The target is a response regulator from Bacteroidota, possibly a single domain of it: MYRNTTAAKTLNCITDIKLIMDKNRIVLLADDDEDDRFIFQEALADVDPSVVFFSSNNGCEALERLGTRGFSPDIIFMDINMPVMNGIECLKKIKESKNYNKIPVIMYSTSGNDDARQECINLGANGFIQKPFSMMKMRDEIKNAMDSLSE

The starting minibinder is: DEDEREELEDMLRFLEEAQRQARKWLARMEKRGKGSSSRRYKSIKKMYQRLDQMIAKIEEALEEMQ

All structures and effects described here come from a computational model and remain unverified by experiment.

## Mutant 1: R28K, R50K

There is reason to expect that R28K with R50K leaves binding about as strong as in the parent sequence, meaning the best design so far. On the binder's first helix, K28 keeps arginine's salt bridge to target D35 and its packing on F38. On the second helix, K50 turns a glancing contact into a hydrogen bond with target N24, to no evident benefit. The parent stays.

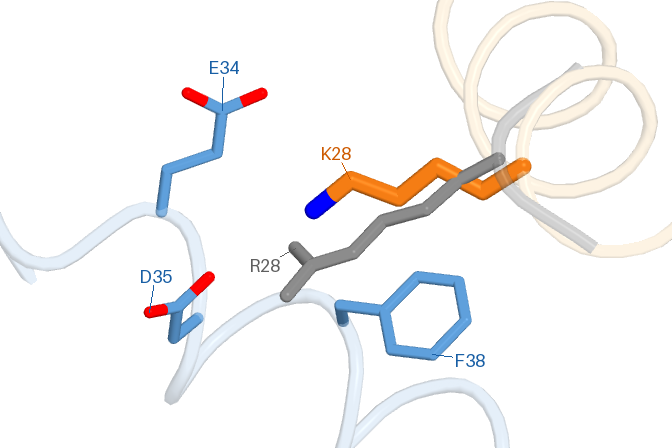
R28K near target E34, D35 and F38, with the old side chain in gray, the new one in orange and target residues in blue. Each close-up shows one of several predicted models, with close polar atoms joined by dashes; only those that persist from model to model count as bonds in the text.

## Mutant 2: Q21Y, M65S

The affinity forecast for Q21Y with M65S is flat. Binder Q21 packs on target F54 and hydrogen-bonds to S55, whereas tyrosine lies against R37 and F53. Near the binder's C-terminus, the short serine gives up most of methionine's contact with target T10. Gains and losses may cancel, and neither swap is kept.

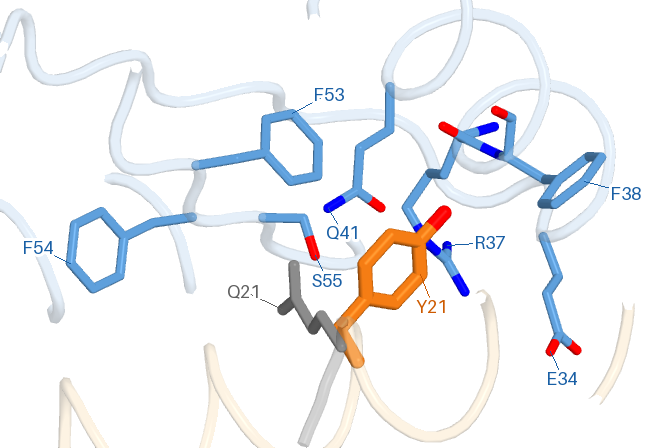
Q21Y near target R37, F53, F54 and S55.

## Mutant 3: F14Y

With F14Y, the interface is likely worse than that of the parent sequence. Binder F14 nestles among target F54, T68 and F71, and the model cannot place the mutant reliably. Tyrosine adds only a hydroxyl, which suggests that this largely aromatic site lacks room or a partner for a polar tip. F14 stays.

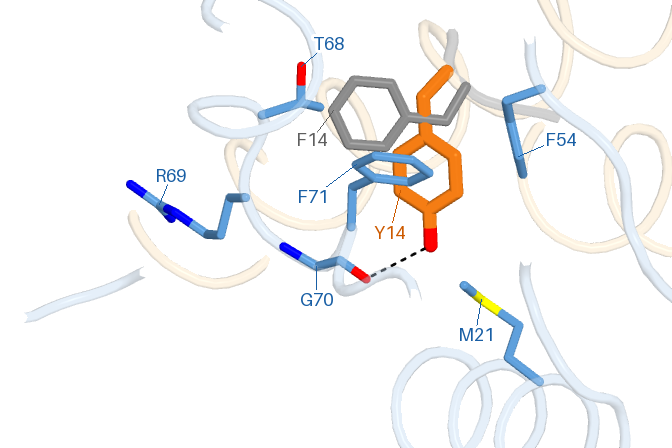
F14Y near target F54, T68 and F71.

## Mutant 4: Q21M, S43I

The predicted effect of Q21M with S43I is reduced engagement of the target. Methionine cannot reproduce glutamine's hydrogen bond to target S55, and isoleucine adds branched bulk where binder S43 only grazes target P49. With no dependable structure for the mutant, either swap could be responsible. Both are dropped.

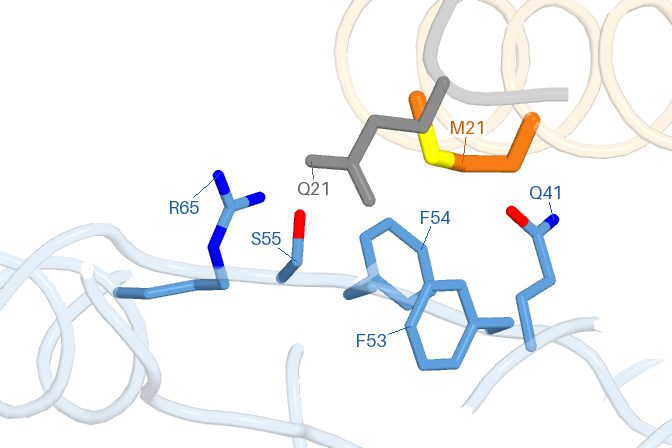
Q21M near target F53, F54 and S55.

## Mutant 5: L8I, A22V, W25F

Versus the parent sequence, the mutant with L8I, A22V and W25F is predicted to bind far better. Binder W25 packs on target F38, Q41 and E42 and hydrogen-bonds to the F38 backbone. Phenylalanine gives up that bond but keeps the packing and also reaches A45, so the smaller ring may sit better against this helix.

Binder I8 keeps leucine's contact with target I14 but loses T10, while V22 has no lasting contact with the target. No swap can be credited alone, and all three enter the new parent sequence.

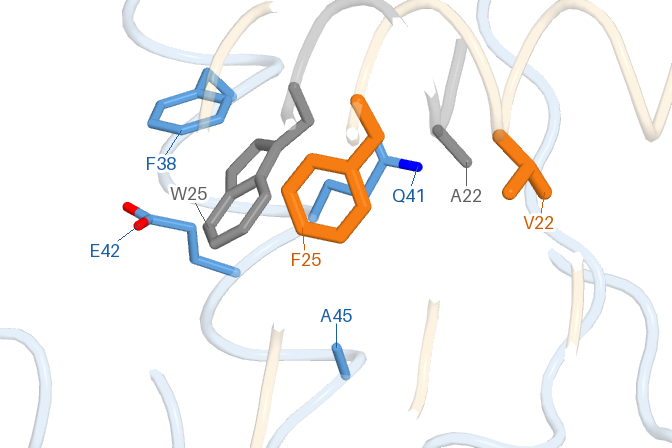
W25F and A22V near target F38, Q41, E42 and A45.

## Mutant 6: E6R, I44R

There is reason to expect that E6R with I44R makes binding stronger. On the second helix, I44 only brushes the target, but arginine packs on target A45 and hydrogen-bonds to the backbone of P49 and V51. Its long side chain is well suited to reaching exposed carbonyls.

Binder R6 trades a salt bridge with target R69 for packing against that like charge. Position 44 therefore seems the likelier source of the gain, though the swaps are not separated. Both are carried forward.

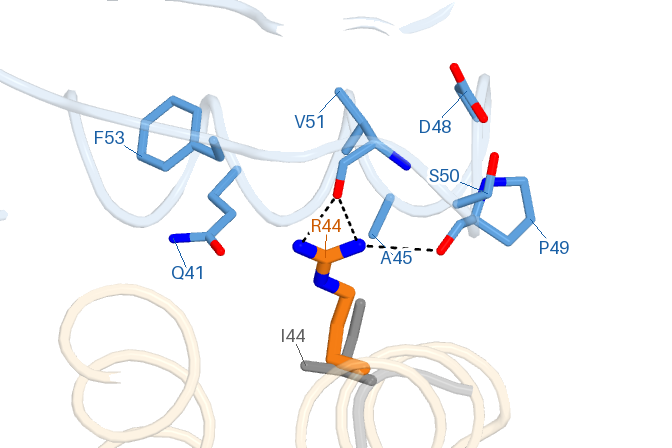
I44R near target A45, P49 and V51.

## Mutant 7: F25H

The affinity forecast for F25H is sharply down. Histidine touches the same target residues as phenylalanine, F38, Q41 and E42, but its smaller, polar ring probably covers them less favorably. Nearby, binder R32 loses a salt bridge to target E42, and binder R40 loses a hydrogen bond to that residue's backbone. F25 stays.

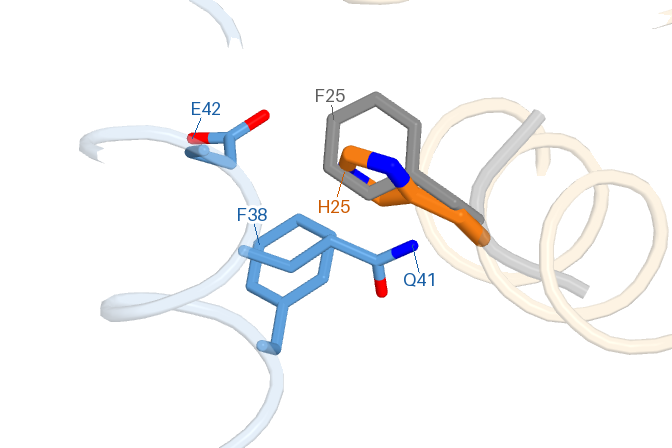
F25H near target F38, Q41 and E42.

## Mutant 8: V22I, M29L, M54F

With V22I, M29L and M54F, the interface is likely on a par with that of the parent sequence. Binder position 22 still has no stable contact, and L29 rests on target F38 as methionine does. At binder position 54, phenylalanine keeps target I20 and exchanges I17 for D16. These hydrophobic substitutions appear tolerated, but none is adopted.

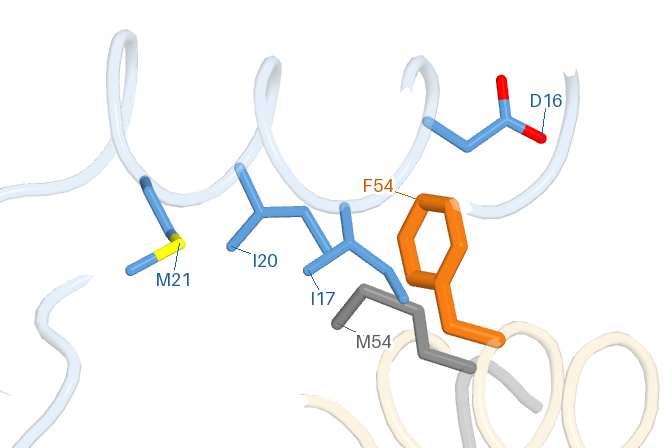
M54F near target D16, I17 and I20.

## Mutant 9: A18I

The predicted effect of A18I is a large drop in target engagement. Binder A18 presses its methyl group against target F54, and the mutant yields no trustworthy bound arrangement. Isoleucine branches right beside the backbone, a shape that may be hard to fit at such close range. Alanine stays.

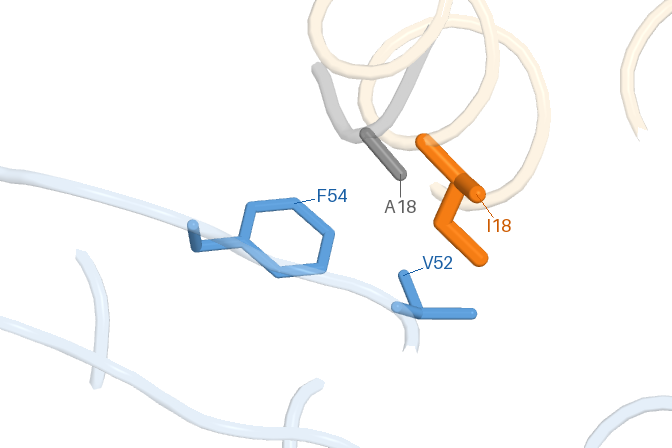
A18I near target V52 and F54.

## Mutant 10: R44M, I58L

Versus the parent sequence, R44M with I58L is predicted to bind about equally well. Binder M44 still packs on target A45 but loses the backbone hydrogen bonds, while L58 keeps isoleucine's contact with target I17. Those bonds thus look dispensable in this pairing, and a long side chain reaching A45 may be enough. The parent is unchanged.

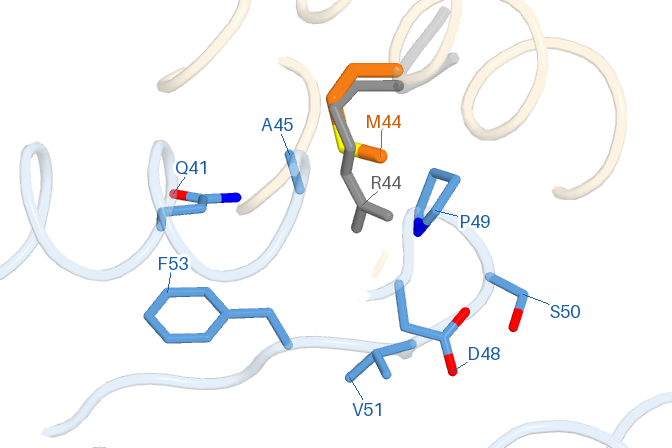
R44M near target A45, P49 and V51.

## Mutant 11: D10Q

There is reason to expect that D10Q makes binding weaker. In the parent sequence, binder D10 forms a salt bridge with target R69. Neutral glutamine lies against T68 instead, and binder R6 loses its own contact with R69. The acid probably both holds the target arginine and offsets the positive charge of R6, so its removal would cost twice. D10 stays.

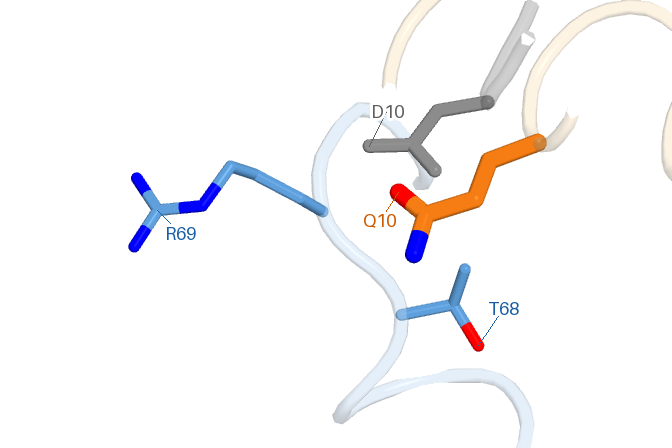
D10Q near target T68 and R69.

## Mutant 12: F25N, R40Y

The affinity forecast for F25N with R40Y is steeply down. Asparagine removes the ring that covers target F38, Q41 and E42, and tyrosine removes the charge that pairs binder R40 with target E42 and D46. Both plausibly hurt, but the mutant's placement is too uncertain to divide the blame. Neither is kept.

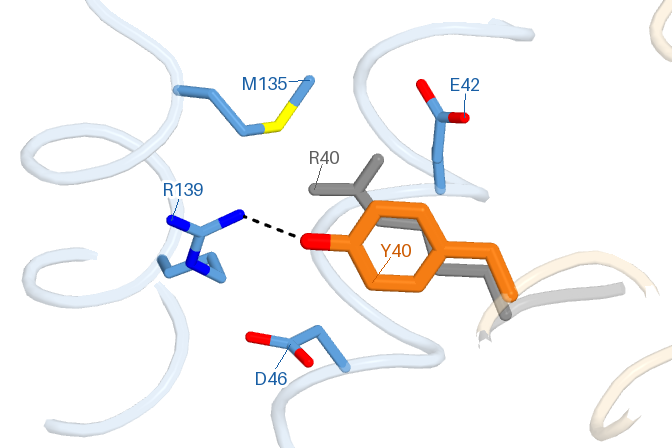
R40Y near target E42, D46 and R139.

## Mutant 13: R6V

With R6V, the interface is likely about as good as that of the parent sequence. Valine removes the like-charge pairing with target R69 along with most of the packing there. Arginine at binder position 6 thus seems to add little, which supports I44R as the useful half of mutant 6. The parent keeps R6.

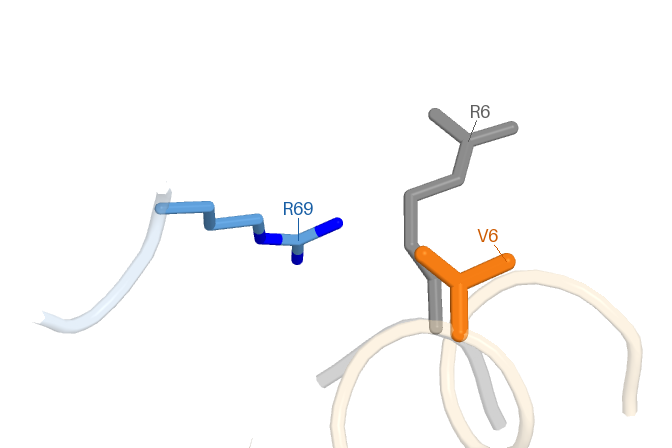
R6V near target R69.

## Mutant 14: R6D, R28Y, M29Q

The predicted effect of R6D, R28Y and M29Q together is reduced target engagement. Binder D6 hardly reaches target R69, despite its opposite charge. Binder Y28 keeps target F38 but loses the salt bridge to D35, and Q29 leaves F38 to hydrogen-bond with E42. Binder R32 also comes off F38, so thinner coverage of that ring may explain the decline. All three are dropped.

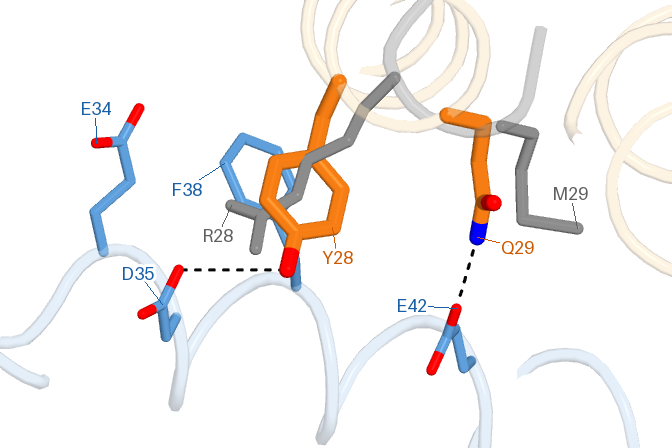
R28Y and M29Q near target D35, F38 and E42.

## Mutant 15: A18W, Q21M, R50Y

Versus the parent sequence, the mutant with A18W, Q21M and R50Y is predicted to bind about as well. Binder W18 spreads across target I20, V52 and F54. Binder M21 keeps target F53 and F54 without the hydrogen bond to S55, and Y50 settles on target I20.

Tryptophan is larger than isoleucine, so size alone is unlikely to explain mutant 9. Shape may matter more, or the accompanying swaps may compensate. The parent stays.

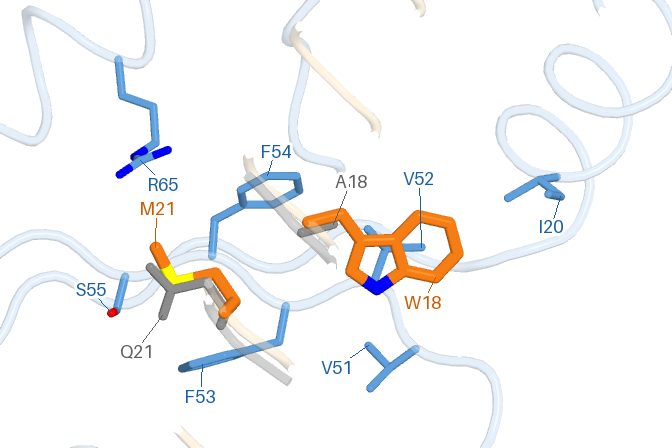
Q21M and A18W near target I20, V52, F53, F54 and S55.

## Mutant 16: R28Q

There is reason to expect that R28Q makes binding stronger. Glutamine still packs on target F38 but exchanges the salt bridge with D35 for a hydrogen bond to E34. Binder R32 shifts from target E42 to D35, and binder K34 pairs with E42. A neutral residue at position 28 may let its positive neighbors share these acids more favorably. R28Q joins the parent sequence.

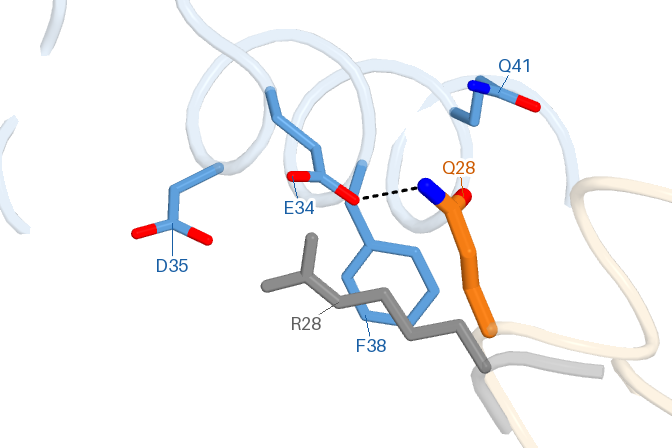
R28Q near target E34, D35 and F38.

## Mutant 17: Q28F

The affinity forecast for Q28F is down. Phenylalanine packs on target E34 and F38 but cannot form glutamine's hydrogen bond, and binder R40 loses its bond to the target E42 backbone. Together with the R28Y mutant, this suggests that an aromatic ring is a poor match for this acidic edge. Q28 stays.

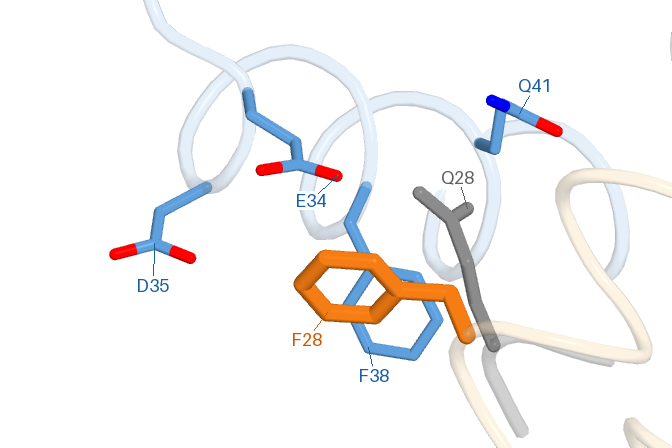
Q28F near target E34, D35 and F38.

## Mutant 18: Q28R, R50M, M54F

With Q28R, R50M and M54F, the interface is likely comparable to that of the parent sequence. Binder R28 reclaims target D35, and binder R32 returns to E42. Binder M50 only skims the target, while F54 on the binder extends methionine's contact with target I20 to I17 and M21. That wider packing may offset the loss of Q28, but the swaps are not tested separately here. The parent is retained.

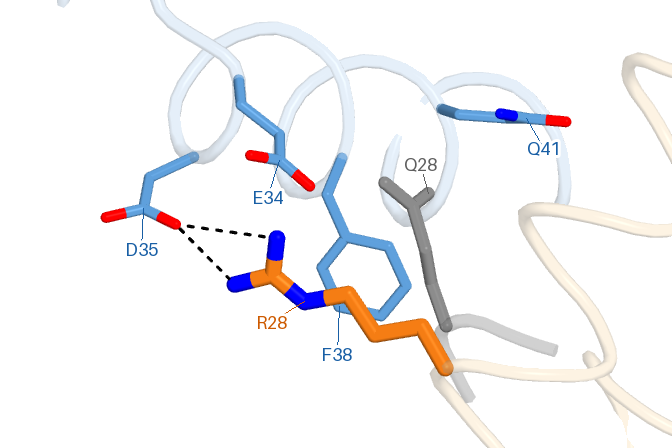
Q28R near target E34, D35 and F38.

## What this target favors

The best design is mutant 16, which carries E6R, L8I, A22V, W25F, R28Q and I44R and is predicted to bind far better than the starting minibinder.

Its sequence is: DEDERREIEDMLRFLEEAQRQVRKFLAQMEKRGKGSSSRRYKSRKKMYQRLDQMIAKIEEALEEMQ

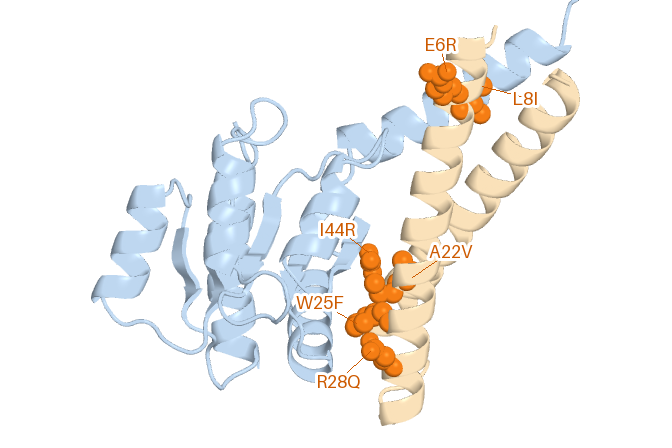
The whole final complex, with the target in pale blue, the binder in pale orange and side chains that differ from the start as orange spheres.

The predictions favor two phenylalanine anchors on the binder's first helix: F14 against target F54 and F71, and F25 against target F38, Q41 and E42. Between them, A18 fits closely on target F54, while position 21 appears more permissive. On the second helix, hydrophobic residues at 54 and 58 cover target I20 and I17, and position 44 seems to suit a long side chain that reaches target A45.

Around this core, the model favors an acid at binder position 10 for target R69 and glutamine at 28 for target E34. Positive side chains at 32, 34 and 40 meet target D35, E42 and D46, though their individual worth is not isolated. Positions 6 and 50 seem to matter little.

The predictions argue against tyrosine at 14, isoleucine at 18, small polar side chains at 25, aromatic rings at 28 and loss of the charge at 10.